A minibinder against ribonuclease VapC

The target is the bacterial ribonuclease VapC.

Target sequence: MIVVGASVLADFVADDGPGGTRARQVVSEAREVSIPDVADVETVAVLRKRLIGQTLTDNQFAAAIDDLASLPFRRYPSLPLLGRAYELRATVTVYDAVYVALAESLGCSLLTADARLARASGPRCKIQVLSPE

Starting binder sequence: MPGLTLEEELELALGAAMRLYNRSGDPELLKIFENMAKAIVYRHAGDYGIEENPYFRDFMRRLRDHVRRRRQ

Here is the predicted structure of the unmutated complex.
């Protein structure tokens, strides 16, 4: 079981190149993927930035949303995670703290593309960084 | 996905698997969606013979057939 961050999810559903291949290779080792329900919105926000930056087309954006909606990730309410997210406020962004709180509550690892999060003080879960190679 | 039957949830997952495979050709998707299908079966029917479940077996057969045809 792993919790997966939004930029990794965006690569998983929408990146047909090496970043997507790497995201899917790491996810393939997990028996179950868990996400906070805000991750769906945050993933679409990542994809929208790519659309605006012209690295994703309108058709690719629409397809990625459909695929994200169809994917059977185990989705957890984010609201119960906010107390722990508040505790992390000094060293972890609110968005990242929700993913950390979920991984802590499930007793599993968080997969992220953000090496700074992996070095942050406060988290009590194992944090794997997608891109060490 | 609250409110979906086992068969309905597996059909959605299969559709996503086939579309993602068509775009990327990524062989890791077989293992990813095998694990997701097992998790779906577990949530609906528990941990009794997941791999013998007829909906799971049909899911894997259809996914493997799709990958095989695409590779030709």
């Amino acid at each position: 079981m792993i919790v997966v961050g939004a930029s990794v999810l965006a690569d998983f559903v929408a990146d047909d190149g090496p970043g997507g291949t790497r995201a899917r290779q790491v996810v393939s080792e997990a028996r179950e993927v868990s996400i906070p329900d805000v991750a769906d919105v945050e993933t679409v926000a990542v994809l929208r930035k790519r659309l605006i930056g012209q690295t994703l087309t309108d058709n690719q954006f629409a397809a990625a949303i459909d695929d994200l909606a169809s994917l059977p990730f185990r989705r957890y309410p984010s609201l119960p995670l906010l107390g722990r997210a508040y505790e992390l406020r000094a060293t972890v962004t609110v968005y990242d703290a929700v993913y950390v709180a979920l991984a802590e509550s499930l007793g599993c690892s968080l997969l992220t593309a953000d090496a700074r999060l992996a070095r942050a003080s406060g988290p009590r879960c194992k944090i794997q960084v997608l891109s060490p190679e | 996905m609250p409110g979906l039957t086992l068969e309905e949830e597996l059909e959605l997952a299969l559709g996503a698997a086939m579309r993602l495979y068509n775009r990327s050709g990524d062989p890791e998707l077989l293992k990813i969606f095998e694990n997701m299908a097992k998790a779906i079966v577990y949530r609906h029917a528990g941990d009794y013979g997941i791999e013998e479940n007829p909906y799971f077996r049909d899911f894997m057969r259809r996914l493997r057939d799709h990958v095989r045809r695409r590779r030709q």

All structures and changes in binding described here are computed predictions, not laboratory measurements.

1. It would seem that Asn35 to Ser with Arg43 to Glu leaves predicted affinity lower than that of the starting design, our first reference. In the binder's second helix, Asn35 hydrogen-bonds to the backbone of target Ala30, and Arg43 forms a salt bridge with target Glu32. The mutant cannot be placed reliably. Serine may be too short, and glutamate would face a like charge, but their effects cannot be separated.

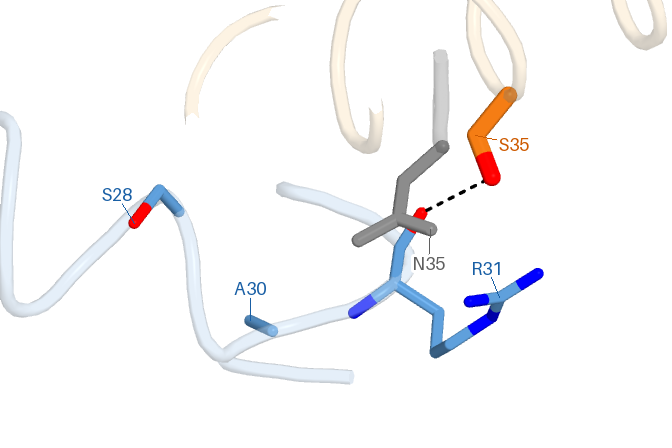
Asn35 to Ser beside target Ser28, Ala30 and Arg31, with the old side chain gray, the new one orange and the target's residues blue. Only one of the repeated predictions is pictured each time, with dashes for its possible hydrogen bonds; the discussion ignores those that don't recur across predictions.

2. The binder bearing Ala39 to Lys is predicted to engage the target less tightly than the reference does. Ala39, also in the second helix, only grazes target Glu32. Lysine might have paired with that carboxylate, yet no convincing binding mode emerges; perhaps there is too little room for it.

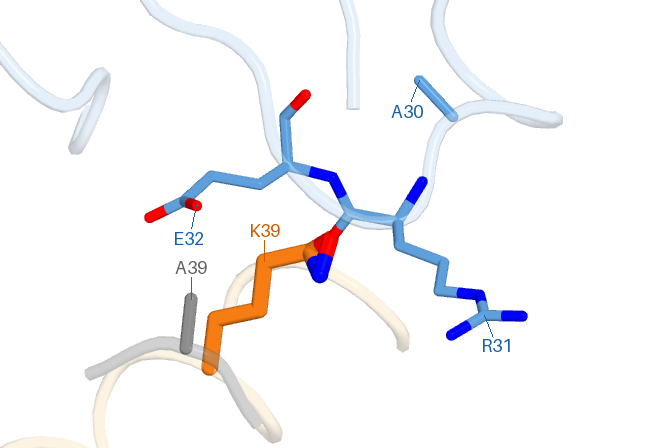
Ala39 to Lys beside target Ala30, Arg31 and Glu32.

3. If I had to sum up the prediction for Arg23 to Leu in a word, it'd be worse. From the first helix, Arg23 hydrogen-bonds to the backbone of target Val13 and pairs with target Asp67. Leucine can do neither, which may matter in this background, although the mutant's placement is too uncertain to establish the cause.

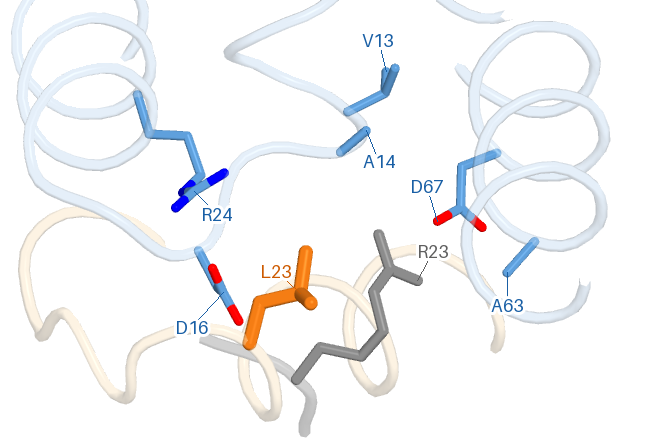
Arg23 to Leu among target Val13, Asp16, Ala63 and Asp67.

4. With Glu28 to Asp, the modelled grip on the target tightens. Early in the second helix, Glu28 lies against target Gln25 and Ser28 and hydrogen-bonds to the serine. Aspartate keeps both neighbours but loses the bond, while binder Met36 gains target Leu71 and binder Ala16 leaves target Ser70. The shorter side chain may let the helix settle better. This mutant becomes the reference.

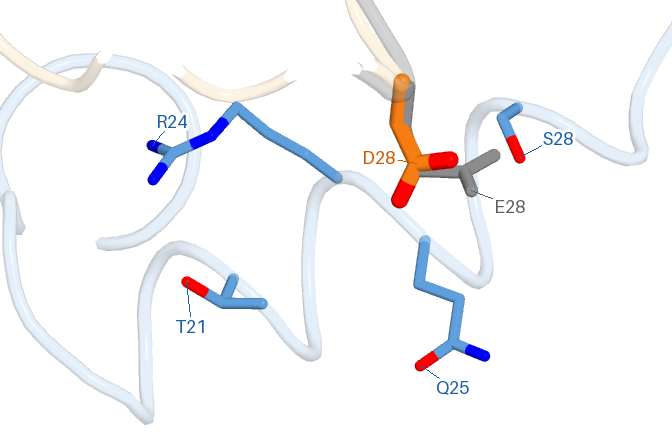
Glu28 to Asp facing target Thr21, Arg24, Gln25 and Ser28.

5. Asp28 to Asn would seem to leave predicted affinity much higher. The side chain stays on target Gln25 and trades target Ser28 for Arg24, while binder Arg19 adds packing against target Asp67. Since size hardly changes, I infer that a neutral amide suits this spot better than a carboxylate. Asn28 is carried forward.

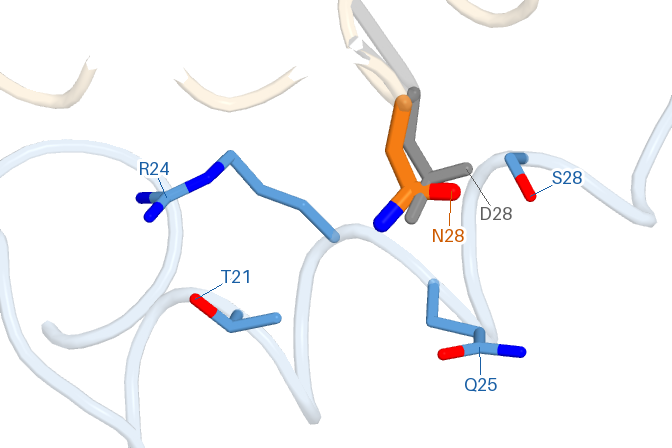
Asp28 to Asn facing target Thr21, Arg24, Gln25 and Ser28.

6. The binder bearing Asn35 to Phe is expected to hold the target far less tightly than the reference. The ring still rests on target Arg31 but cannot reproduce the amide's hydrogen bond to the backbone of target Ala30, and binder Arg19 loses its packing against target Asp67. Hydrophobic bulk appears to be a poor replacement for that bond.

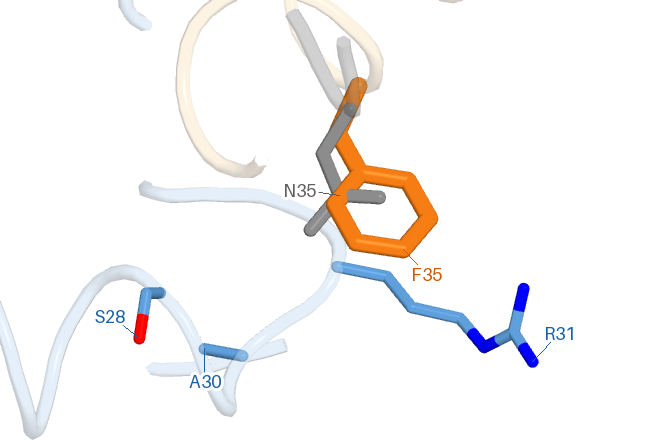
Asn35 to Phe beside target Ser28, Ala30 and Arg31.

7. In a word, the computed result of Leu20 to Met is better. Leucine, in the first helix, touches target Val13, whereas methionine reaches target Phe12 and Asp67. Binder Ser24 also meets target Asp16, although binder Arg19 gives up its packing on target Asp67. An unbranched, flexible chain probably follows this partly hydrophobic surface more closely. Met20 joins the reference.

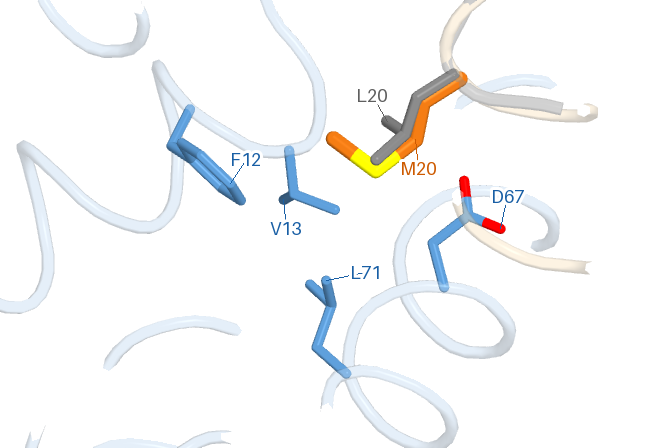
Leu20 to Met among target Phe12, Val13, Asp67 and Leu71.

8. The predicted grip of the Ala13 to His mutant loosens greatly. Either residue, in the first helix, touches target Pro72, but the surrounding packing changes: target Leu71 loses binder Phe33 and Met36 and meets binder Ala16 and Met20 instead. Binder Ser24 also leaves target Asp16. I suspect the larger ring pushes the helices out of their preferred seating.

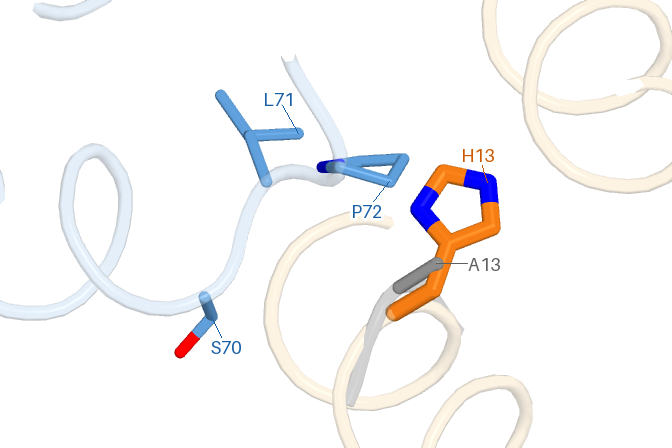
Ala13 to His beside target Ser70, Leu71 and Pro72.

9. It would seem that Arg19 to His with Asn28 to Thr lowers computed affinity. Arg19, in the first helix, makes a salt bridge with target Asp67 and a hydrogen bond to target Ser70. Histidine still touches and hydrogen-bonds to the aspartate but loses the ion pair and the serine. Thr28 scarcely reaches target Arg24 and Gln25. Either substitution could account for the decline, which a new bridge from binder Arg23 to target Asp16 does not prevent.

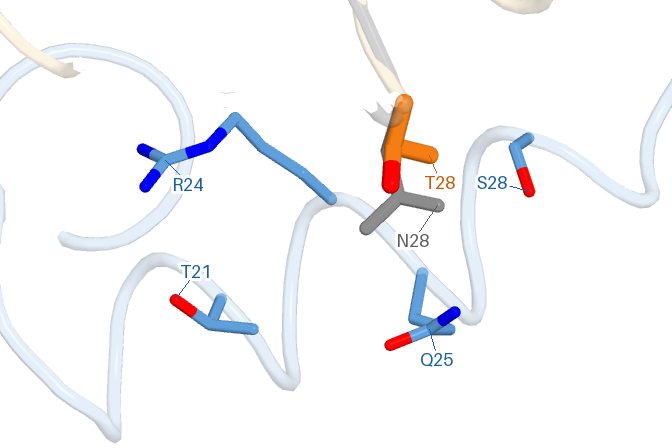
Asn28 to Thr facing target Thr21, Arg24, Gln25 and Ser28.

10. The binder bearing Asn28 to Leu and Met36 to Tyr is predicted to engage far less tightly than the reference. Leu28 keeps target Gln25 but loses target Arg24. Midway along the second helix, Tyr36 retains methionine's contacts with target Leu71, Pro72 and Phe73 and adds target Phe12. However, binder Ala13, Ser24 and Lys31 all lose contacts. The ring may prop the interface open, though the missing amide could matter as much.

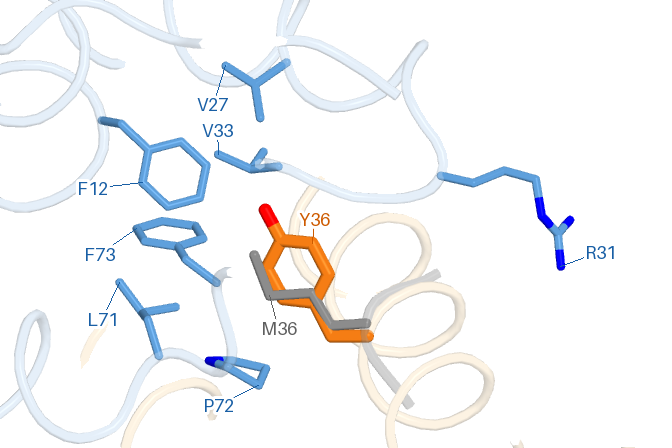
Met36 to Tyr among target Phe12, Val27, Leu71, Pro72 and Phe73.

11. Summed up briefly, the prediction for Ile32 to Lys is much worse. From the second helix, Ile32 nestles against target Phe12, Arg24, Val27 and Ser28, and the mutant finds no dependable pose. The likely problem is burying a charge against the phenylalanine and valine, with the target's arginine close by.

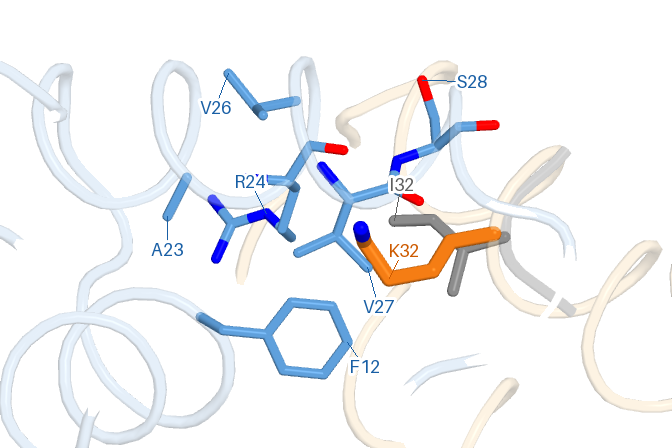
Ile32 to Lys, laid onto the reference's pose, among target Phe12, Arg24, Val27 and Ser28.

12. With Arg23 to Ala, the modelled grip neither tightens nor loosens appreciably. The links to target Val13 and Asp67 disappear and alanine just brushes target Asp16, while binder Arg19 regains packing on target Asp67. Arginine thus seems dispensable here. The contrast with leucine could reflect either the side chain or the support now given by binder Met20 and Asn28. The reference keeps Arg23.

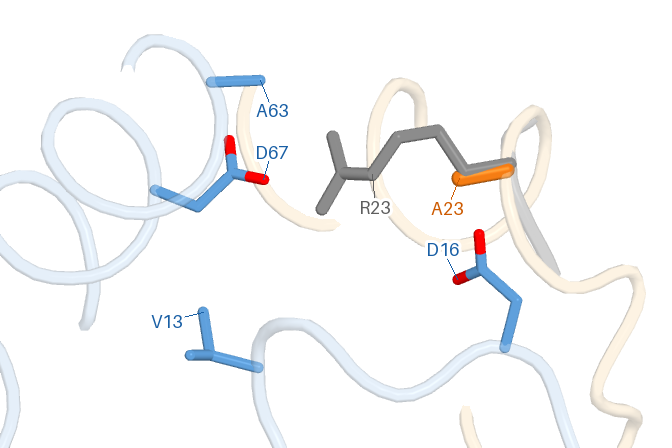
Arg23 to Ala among target Val13, Asp16, Ala63 and Asp67.

13. Asp26 to Ser with Asn35 to Ser would seem to leave predicted affinity far lower. In the reference, Asp26 in the loop between the helices pairs with target Arg24, and Asn35 bonds to the backbone of target Ser28 and Ala30. The mutant sits differently, with Ser26 bonded to target Asp67 and Ser35 against target Arg24. The original polar contacts may together set the binder's orientation.

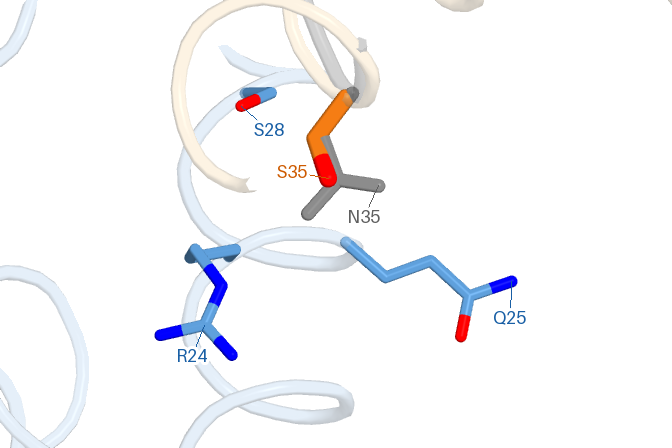
Asn35 to Ser, with the reference binder laid onto the mutant's pose, near target Arg24, Gln25 and Ser28.

14. The binder bearing Met20 to Glu and Arg23 to Glu is expected to bind far less tightly than the reference. Met20 had packed against target Phe12 and Asp67, and Arg23 had paired with that aspartate. There is no trustworthy pose to inspect, but the new carboxylates would probably repel target Asp67, besides sacrificing hydrophobic contact.

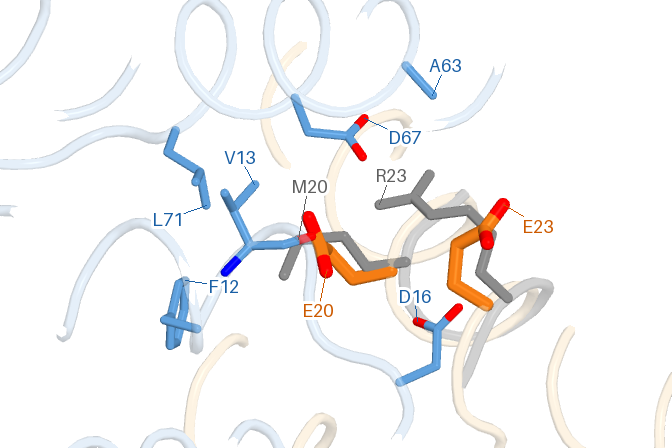
Met20 to Glu and Arg23 to Glu, laid onto the reference's pose, near target Phe12, Val13, Asp16 and Asp67.

15. My word for the predicted effect of Ile40 to Trp would be neutral. Both side chains, late in the second helix, lean on target Pro72. Binder Ala39 gains contact with target Glu32, while binder Arg19 loses its hydrogen bond to target Ser70. There appears to be room for bulk but little reward, and Ile40 stays.

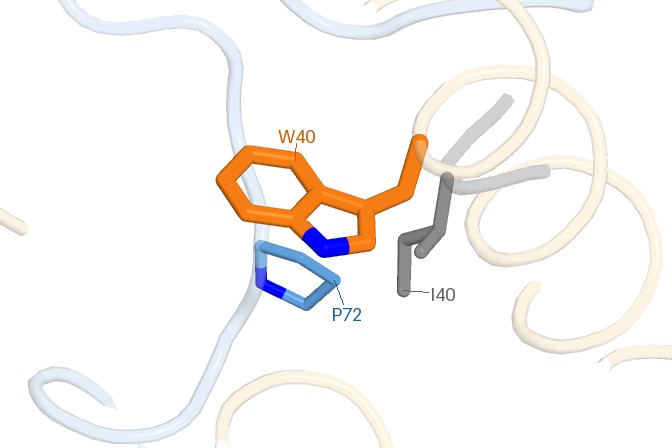
Ile40 to Trp beside target Pro72.

16. The computed grip of the Lys31 to Trp mutant loosens. This second-helix position touches target Ser28 either way, but binder Asn35, a turn along, loses its bonds to the backbone of target Ser28 and Ala30. That indirect loss plausibly outweighs a new salt bridge between binder Arg23 and target Asp16.

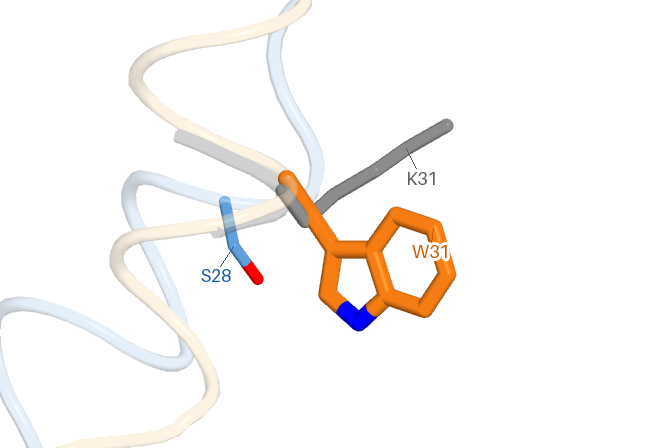
Lys31 to Trp beside target Ser28.

17. It would seem that Ile32 to Val with Tyr42 to Arg leaves predicted affinity higher. Valine keeps target Phe12, Val27 and Ser28 but releases target Arg24. Tyr42, far along the second helix, had no lasting contact, whereas arginine lies against target Arg31 despite their like charges. Binder Asp26 gains target Thr21, binder Ala39 meets target Glu32, and binder Arg43 bonds to the backbone of target Pro72. The helix may sit more snugly, though neither substitution can take the credit alone. Both enter the reference.

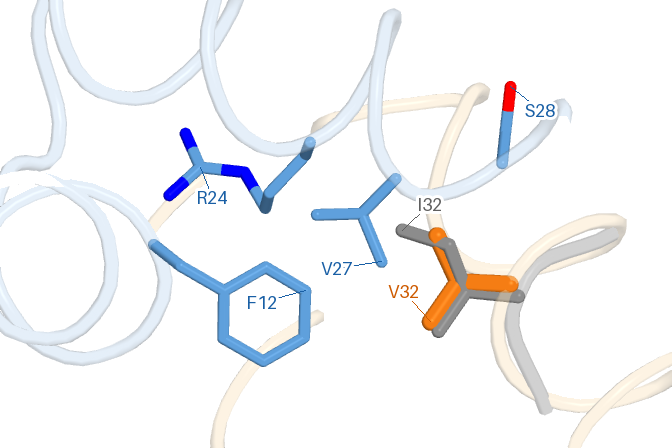
Ile32 to Val among target Phe12, Arg24, Val27 and Ser28.

18. The binder bearing Asn28 to Tyr and Val32 to Phe is predicted to engage less tightly than the reference. Tyr28 adds target Thr21 and a hydrogen bond to target Gln25, and Phe32 extends to target Leu71 and Phe73. Binder Met36 loses those same hydrophobic partners, and binder Arg43 loses its bond to target Pro72. The rings may win their contacts at the expense of better ones, but their separate effects are unknown.

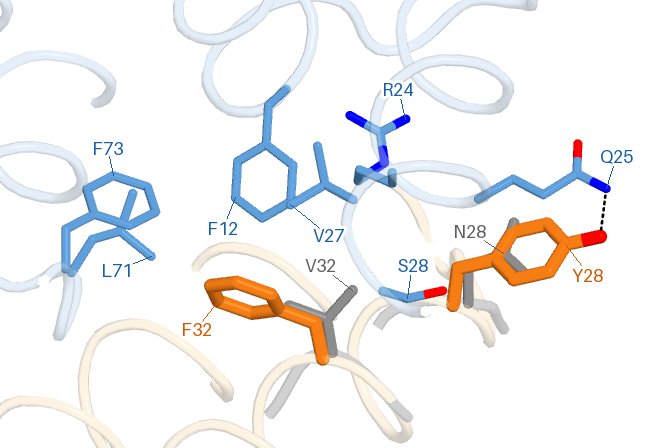
Asn28 to Tyr and Val32 to Phe among target Phe12, Gln25, Val27, Leu71 and Phe73.

The best design overall is mutant 17, which is predicted to bind far better than the start and has a confidently modelled interface. It carries Leu20 to Met, Glu28 to Asn, Ile32 to Val and Tyr42 to Arg.

Final binder sequence: MPGLTLEEELELALGAAMRMYNRSGDPNLLKVFENMAKAIVRRHAGDYGIEENPYFRDFMRRLRDHVRRRRQ

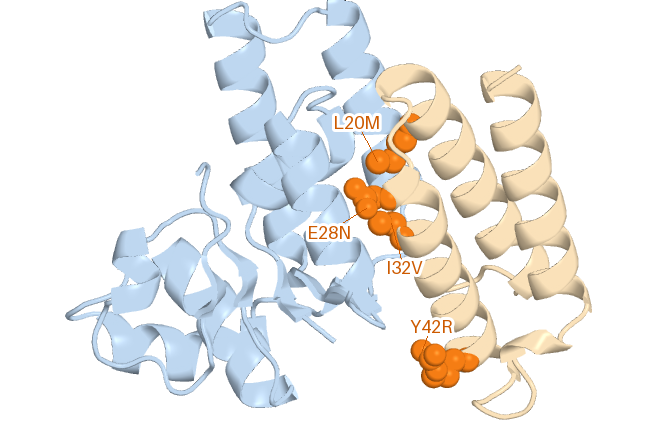
The whole final complex, with the target pale blue, the binder pale orange and the side chains that differ from the start as orange spheres.

The predictions favor moderately sized hydrophobic side chains over the target's Phe12, Val27, Leu71, Pro72 and Phe73. On the binder, that means methionine at 20 and 36, valine or isoleucine at 32, and a small alanine at 13. Position 40 accepts either isoleucine or tryptophan.

Around that core, they favor a neutral asparagine at binder position 28, against target Arg24 and Gln25, and another at 35, bonded to the target's backbone. The best design also keeps salt bridges from binder Arg19, Asp26 and Arg43 to target Asp67, Arg24 and Glu32, respectively, although those binder residues are only ever changed alongside others. Binder Arg23 can give way to alanine once Met20 and Asn28 are present.

On the binder, the predictions disfavor lysine at 32 or 39, glutamates together at 20 and 23, leucine at 23 in the starting background, and bulky rings at 13, 31 or 35. A larger side chain often keeps or adds contacts of its own while costing its neighbours theirs, so each substitution is best judged across the whole interface.